# Reading a nanobody interface on a DUF736 protein

The surface this nanobody covered on its target, a DUF736 domain-containing protein from Hyphomicrobiales, was a stretch of beta strands bordered by the N-terminus, a charged loop and an arginine-rich tail. Hydrophobic side chains lay along the strands, with acidic ones close beside them.

Target sequence: MATIGTFTRTDNGFTGSVKTLTLNVKSVKFVPAEGDTENGPDYRVFASNVEFGAAWKKQSDKGNTYLSVKLDDPSFAAPIYASLVEAEGEDLSLIWSRRRAANG

Starting nanobody: QLQLVETGGGLVKPGGSLRLSCVVSGFTSRYYIMAWVRQAPGKELEWVSSIIDYVDLIYYEDSVKGRFTISTDNAKNTLYLQMSSLKPEDTAVYYCAREKLRSMDIRDTHWGQGTQVTVSS

Computed backbone of the complex, before any changes:
Amino acid sequence: MATIGTFTRTDNGFTGSVKTLTLNVKSVKFVPAEGDTENGPDYRVFASNVEFGAAWKKQSDKGNTYLSVKLDDPSFAAPIYASLVEAEGEDLSLIWSRRRAANG
Amino acid sequence: QLQLVETGGGLVKPGGSLRLSCVVSGFTSRYYIMAWVRQAPGKELEWVSSIIDYVDLIYYEDSVKGRFTISTDNAKNTLYLQMSSLKPEDTAVYYCAREKLRSMDIRDTHWGQGTQVTVSS
Repeated sequence: MATIGTFTRTDNGFTGSVKTLTLNVKSVKFVPAEGDTENGPDYRVFASNVEFGAAWKKQSDKGNTYLSVKLDDPSFAAPIYASLVEAEGEDLSLIWSRRRAANG
Repeated sequence: QLQLVETGGGLVKPGGSLRLSCVVSGFTSRYYIMAWVRQAPGKELEWVSSIIDYVDLIYYEDSVKGRFTISTDNAKNTLYLQMSSLKPEDTAVYYCAREKLRSMDIRDTHWGQGTQVTVSS
């Protein structure tokens, strides 16, 4: 399990960065998706002008919310699945695990 | 000030069950990861399960998935590991651990003393 990104809230989304051994993307934005389908994402994820991901709002049993995040690009060997969760201060952390979460 | 105390280990036959408890005391932030980690005799530490409690995100190592259940009781400040269908290869000292969410430095990890689980005929 690893923190692969740090984000802050904006007026209608999130902005931050994603960093792994092979990724160093300094201008990542979560932009609200236009809600036209029940199963569509709540956010689209961009690196500058390149869409490379999507996110879905999730609610825990405790009533707290997080985002389920999928990042994918032709340069990736496989999609990156992660969760965007609140952290200390006003920050959010993008948490990756090699194992998919059992309940979300 | 922050303390983690594991209990519930013991001797059990294959196919048996145990519930491990980890009582957390001291002042804490809500932004942390709780984990169970084990060490079999002569082997390296092996991660077993993690929970990000405040969002109920739960992860299992493949060999325990479906047999072990991690959970919390916030009223008692307690982390649990319910172990079922125990196998001899589950024999280990089981440690409770607490990591700050934003830290990748192991020095920010707090550990309990460990509890022995022995699965043997």

Numbering runs sequentially along each chain, with no antibody scheme applied. Of the binder's three variable loops, CDR1 began near target Glu86 and Glu88, CDR2 reached from target Lys62 to the tail, and CDR3 lay around target Ala87. All the structures here were predicted by computer, and every outcome came from scoring their interfaces rather than from measurement.

## 1. Y54F

Y54F, in CDR2, was predicted to be harmless. Removing the hydroxyl cost a hydrogen bond to the backbone of target Glu86, but the ring still lay against that residue and now also touched target Asn64 and Val85. Extra packing may have offset the loss. With no net gain, the starting design stayed.

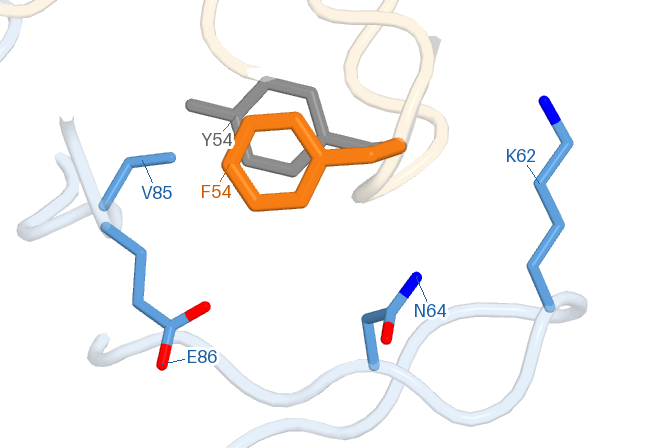
Y54F, with the old side chain in gray, the new one in orange, and target Lys62, Asn64, Val85 and Glu86 in blue. Only one of the repeated predictions is pictured each time, with dashes for its possible hydrogen bonds; the text follows the consensus of the predictions, so the two can differ.

## 2. Y59F

The same swap elsewhere in CDR2, Y59F, left predicted binding about the same and was not kept. Both rings rested against target Met1, Ser97, Arg100 and Ala101, suggesting that the hydroxyl contributed little.

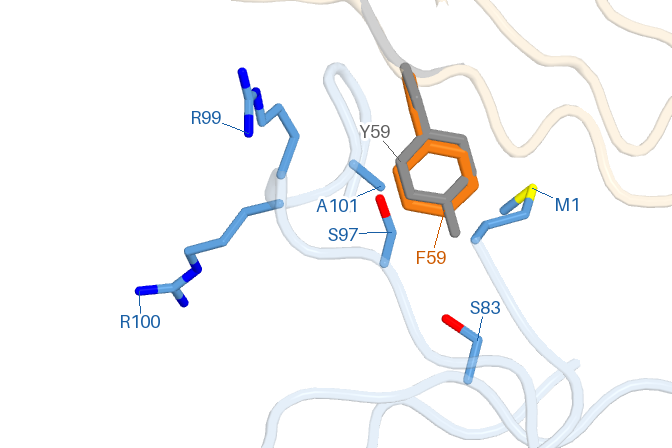
Y59F among target Met1, Ser97, Arg100 and Ala101.

## 3. Y31H, I33S and V55T

Combining Y31H and I33S in CDR1 with V55T in CDR2 was predicted to be very harmful. Binder Tyr31 had covered target Glu86 through Glu88, while Ile33 met target Met1 and Val55 met target Tyr66. The mutant could not be placed reliably. Making three packing residues more polar probably removed too much hydrophobic contact, though none could be blamed alone.

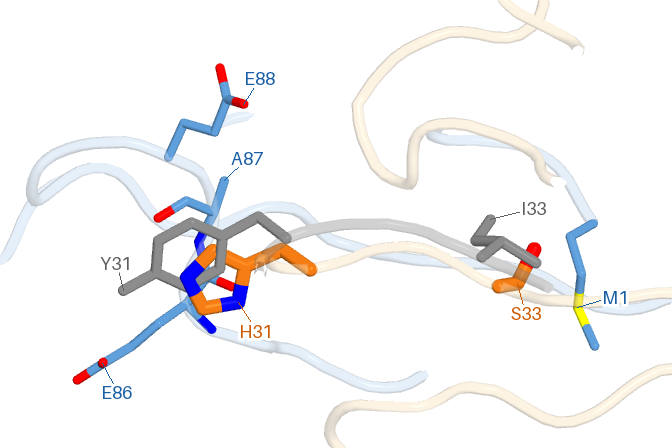
Y31H and I33S with target Met1, Glu86, Ala87 and Glu88.

## 4. I58V

By the score, I58V in CDR2 was neutral, so isoleucine stayed. Valine preserved the backbone-to-backbone hydrogen bond with target Ala102, although one to target Asn103 disappeared. A residue that works through its main chain can often spare a side-chain carbon.

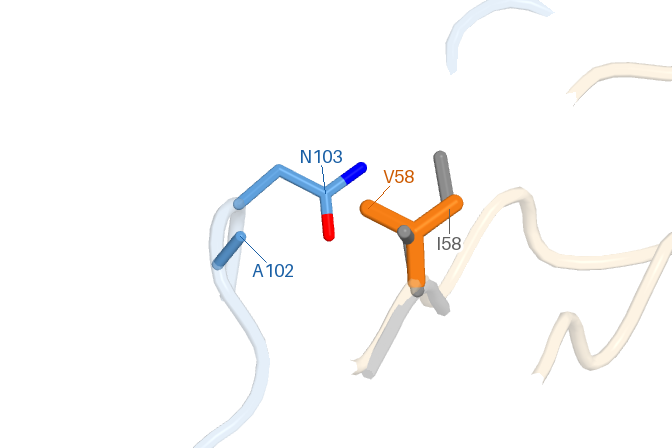
I58V beside target Ala102 and Asn103.

## 5. L101P, R102S and M104T

The CDR3 mutant carrying L101P, R102S and M104T was predicted to bind about as well as the start, and was set aside. The binder lost Leu101's packing against target Val85, Ala87 and Ile95, and Arg102's salt bridge to target Asp91. Both replacements made backbone hydrogen bonds with target Ser93, which may have compensated. Binder position 104 had little contact either way.

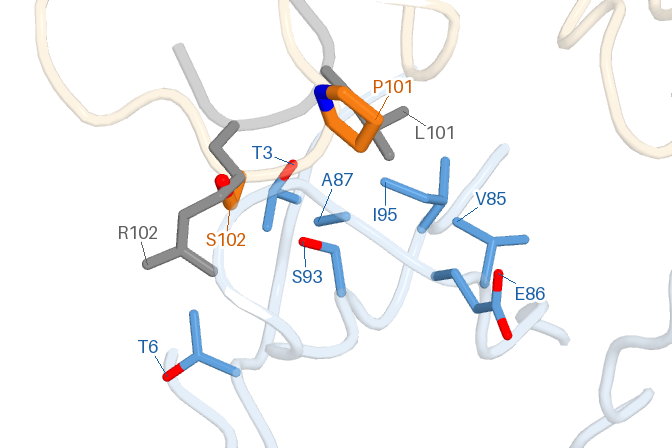
L101P and R102S near target Thr3, Val85, Ala87, Ser93 and Ile95.

## 6. V55I, D56T and L101K

With V55I and D56T in CDR2 and L101K in CDR3, the nanobody was predicted to bind far worse, and no trustworthy arrangement emerged. Binder Asp56 had formed a salt bridge with target Lys62 and hydrogen bonds to that loop's backbone. Removing this charge, putting lysine on a hydrophobic patch or crowding target Tyr66 with isoleucine could each have contributed.

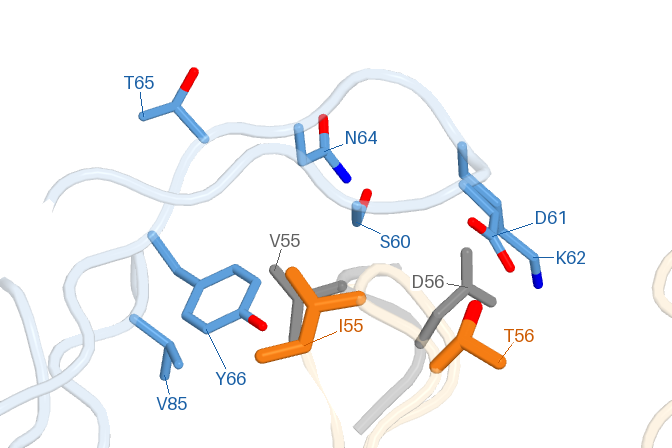
V55I and D56T alongside target Ser60, Asp61, Lys62 and Tyr66.

## 7. Y59L, L101N and R102N

Y59L in CDR2, together with L101N and R102N in CDR3, was far inferior by the score. The modelled complex was too uncertain to reveal new contacts. The mutations removed the ring beside the target's tail, the leucine on its strands and the salt bridge to its Asp91, plausibly weakening separate parts of the interface at once.

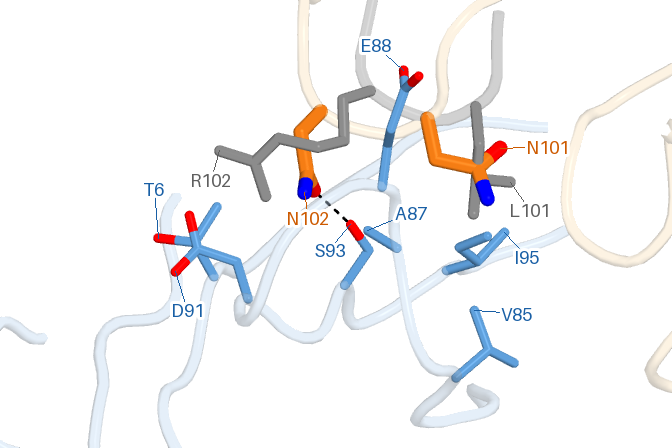
L101N and R102N with target Val85, Ala87, Asp91 and Ile95.

## 8. I58L

I58L was predicted to be harmless, with no gain to carry forward. Like valine, leucine kept this CDR2 position's backbone bond to target Ala102 and lost the one to target Asn103. Side-chain branching seemed to matter little here.

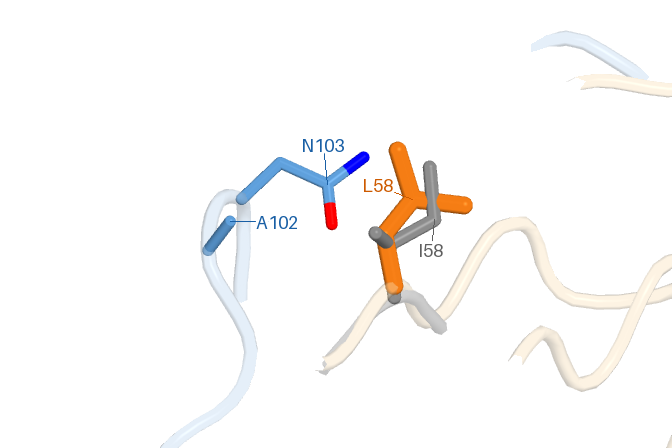
I58L next to target Ala102 and Asn103.

## 9. D53Y

The CDR2 mutation D53Y came out about level by the score and was not adopted. Tyrosine gave up the salt bridge to target Lys62 but retained the backbone hydrogen bond. Binder Asp56 still paired with that lysine, perhaps making a second acid dispensable.

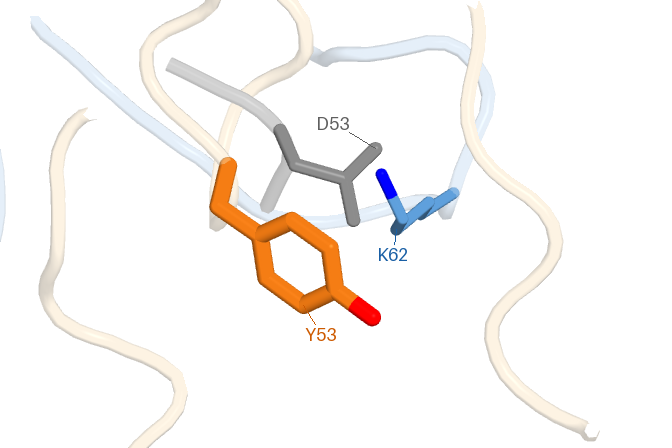
D53Y beside target Lys62.

## 10. L57V

L57V, also in CDR2, was predicted to be severely harmful. Leucine had leaned against target Tyr66, and with valine the binder found no convincing position. The shorter side chain, which branches nearer the backbone, may have failed to reach the ring or disturbed the loop. The starting nanobody remained the best design so far.

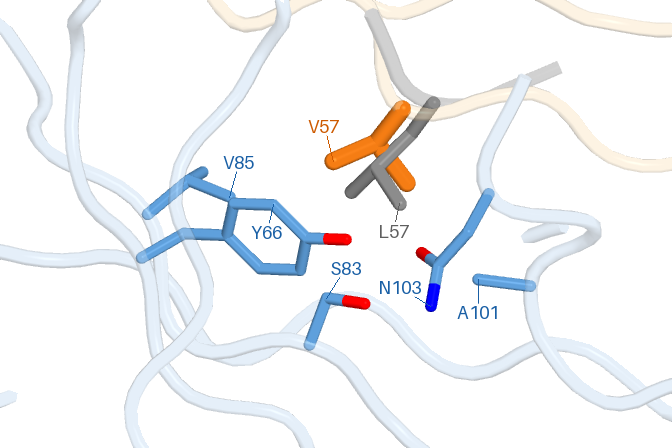
L57V with target Tyr66, Ser83 and Val85.

## 11. L101V, R102S and D105N

Together, L101V, R102S and D105N in CDR3 were predicted to be helpful. Binder Val101 still touched target Ala87 and Ile95 and formed a backbone-to-backbone hydrogen bond with target Glu88. The salt bridge to target Asp91 vanished, leaving binder Ser102 only grazing the surface, while position 105 had no lasting contact before or after. Smaller side chains may have let the loop settle better, but the credit belonged to the group. All three were carried forward.

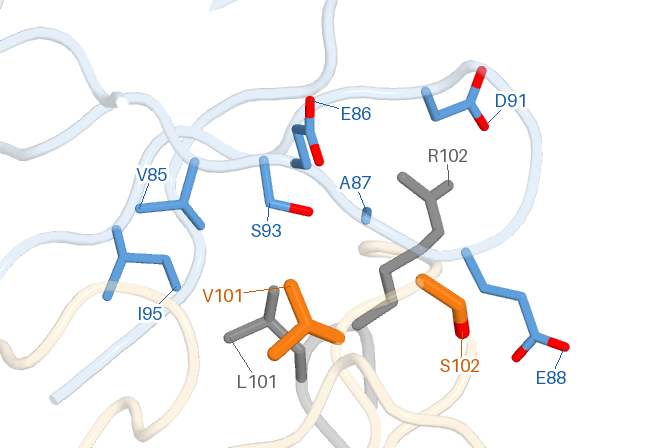
L101V and R102S near target Ala87, Glu88, Asp91 and Ile95.

## 12. E99Q

Adding E99Q in CDR3 gave a mutant that was superior by the score and became the best design so far. Neither glutamate nor glutamine touched the target consistently, so direct contacts did not explain the gain. Nearby, binder Val101 exchanged its bond with target Glu88 for backbone bonds with target Thr3 and Ser93, hinting that removing the charge shifted the loop.

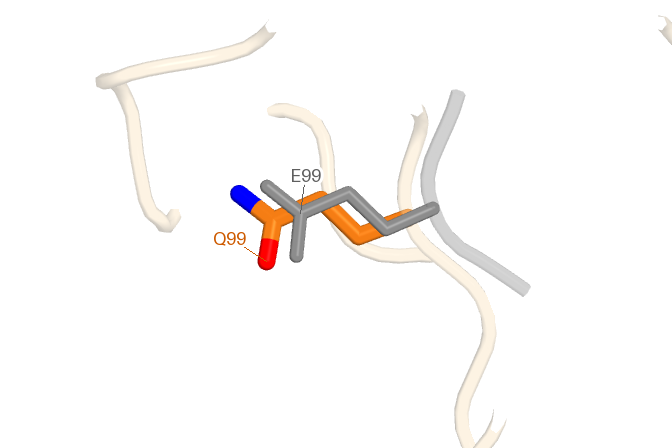
E99Q, with no target residue near enough to be drawn.

## 13. D56N, L57F and S103T

The mutant with D56N and L57F in CDR2 and S103T in CDR3 was predicted to bind worse. Binder Asn56 still touched target Lys62, but the salt bridge and the hydrogen bonds to that loop were gone. Binder Phe57 extended from target Tyr66 to Ser83 and Val85, and binder Thr103 kept a backbone bond to target Thr3. The lost polar contacts were a likely cause, though D56N was not tested alone.

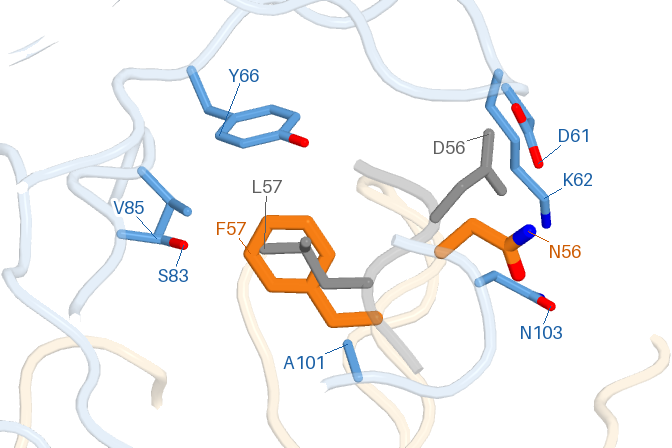
D56N and L57F among target Asp61, Lys62, Tyr66, Ser83 and Val85.

## 14. I33Y

With I33Y in CDR1, the nanobody was predicted to bind better. Isoleucine had by now touched target Met1 and Ile95, whereas tyrosine touched only Met1. The gains appeared elsewhere: binder Ile52 met target Met1, binder Val101 met target Ile95, and binder Asp56 hydrogen-bonded to target Ser60. The larger ring may have helped seat the surrounding loops. I33Y joined the best design so far.

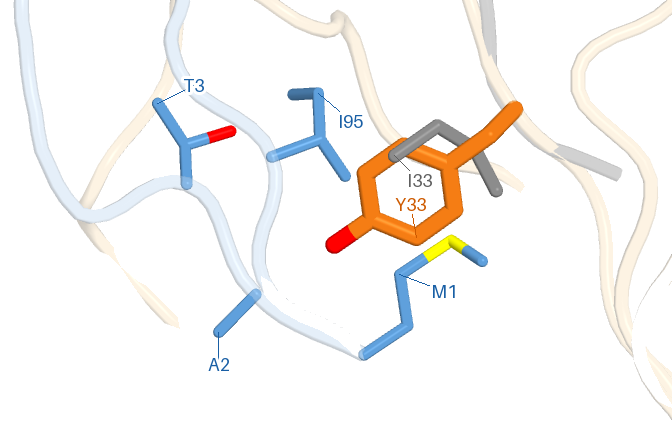
I33Y with target Met1, Ala2, Thr3 and Ile95.

## 15. S29Y, V55Y and I58L

S29Y in CDR1, with V55Y and I58L in CDR2, was inferior by the score. Binder position 29 lost its hydrogen bond to target Glu88. Binder Tyr55 spread onto target Asn64 and Thr65 and bonded to the backbone of target Glu86, but its neighbour Tyr54 lost hold of that glutamate and of target Val85. Since I58L kept its backbone bond and had earlier been neutral alone, the new tyrosines were the likelier cause.

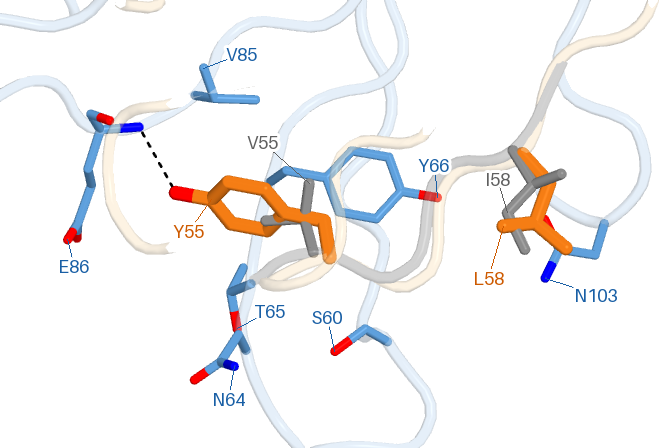
V55Y and I58L near target Asn64, Thr65, Tyr66, Val85, Glu86 and Asn103.

## 16. Y59V

Y59V in CDR2 was predicted to be harmful. Valine still reached target Met1, Ser97 and Ala101, but touched target Arg99 in place of Arg100, and binder Asp56 lost its bond to target Ser60. Because phenylalanine had been tolerated, the broad aromatic ring was probably what suited this position.

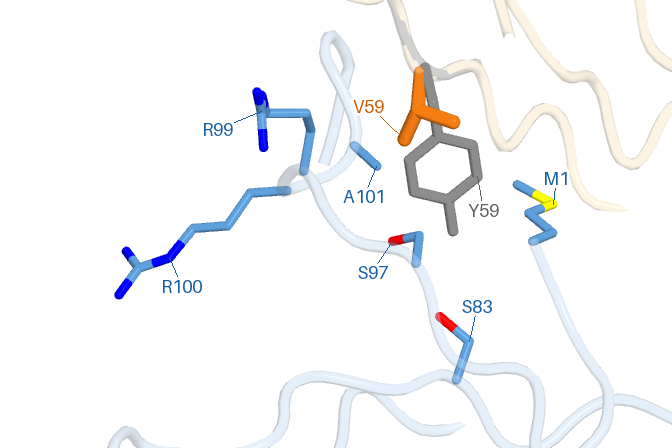
Y59V among target Met1, Ser97, Arg99, Arg100 and Ala101.

## 17. I58V

Tried again on the updated design, I58V made no appreciable difference to predicted binding and was not kept. The backbone bond to target Ala102 persisted, and this time one to target Asn103 appeared. That second bond had now been both lost and gained without consequence, suggesting a minor role.

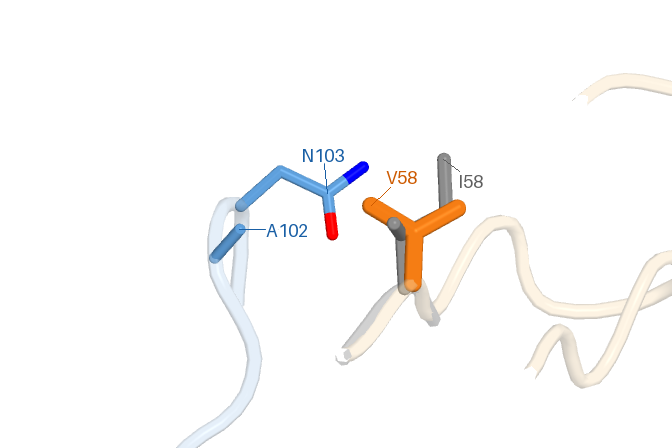
I58V alongside target Ala102 and Asn103.

## 18. Y31M, Y33L and K100R

The combination of Y31M and Y33L in CDR1 with K100R in CDR3 was predicted to bind far worse. Both CDR1 replacements kept their target partners, and binder Arg100 even gained a salt bridge to target Glu88. Elsewhere, binder Tyr54, Asp56 and Val101 lost contacts with target Val85, Ser60 and Ser93, respectively. These shifts hardly explained so large a drop. The two rings may have fitted more snugly than their replacements, but the mutations were not separated.

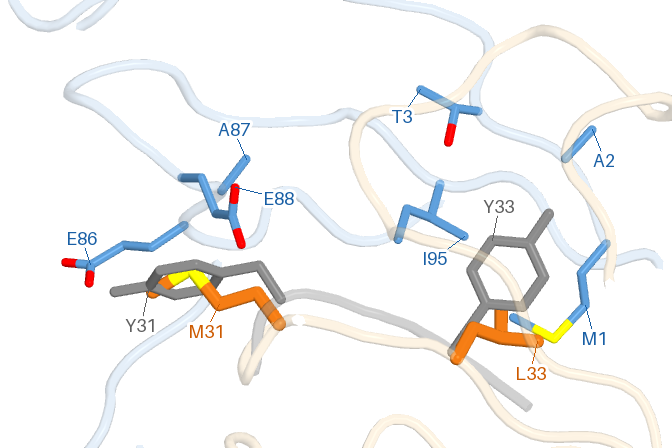
Y31M and Y33L with target Met1, Glu86, Ala87 and Glu88.

## The best design and what the target favors

The best design overall was mutant 14, carrying I33Y, E99Q, L101V, R102S and D105N. It was predicted to bind far better than the start, with a confidently modelled interface.

Final nanobody: QLQLVETGGGLVKPGGSLRLSCVVSGFTSRYYYMAWVRQAPGKELEWVSSIIDYVDLIYYEDSVKGRFTISTDNAKNTLYLQMSSLKPEDTAVYYCARQKVSSMNIRDTHWGQGTQVTVSS

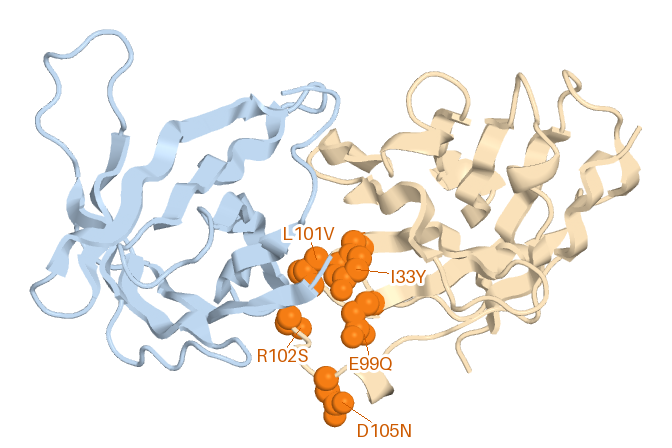
The whole final complex, with the target in pale blue, the binder in pale orange and side chains that differ from the start as orange spheres.

The predictions favored an interface carried largely by the binder's CDR2: aspartate at 56 to grip the target's Lys62 loop, leucine at 57 against target Tyr66 with valine at 55 beside it, and an aromatic ring at 59 between target Met1 and the tail. Binder position 58 accepted isoleucine, leucine or valine, and the charge at 53 and the hydroxyls at 54 and 59 were each dispensable.

In CDR1, they favored tyrosine at 33 against target Met1. Binder Tyr31 and Ser29 also seemed worth keeping near target Glu88, although, as for positions 55 and 56, the evidence came from combined mutations. In CDR3, they preferred neutral glutamine at 99 and, as a group, a compact valine at 101 over the target's hydrophobic strands, serine at 102 and asparagine at 105.

The clearest mutations to avoid, according to the predictions, were valine at binder position 57 or 59. Combinations that removed Asp56, replaced the CDR1 rings, added bulk at 29 and 55, or put lysine or asparagine at 101 were also disfavored.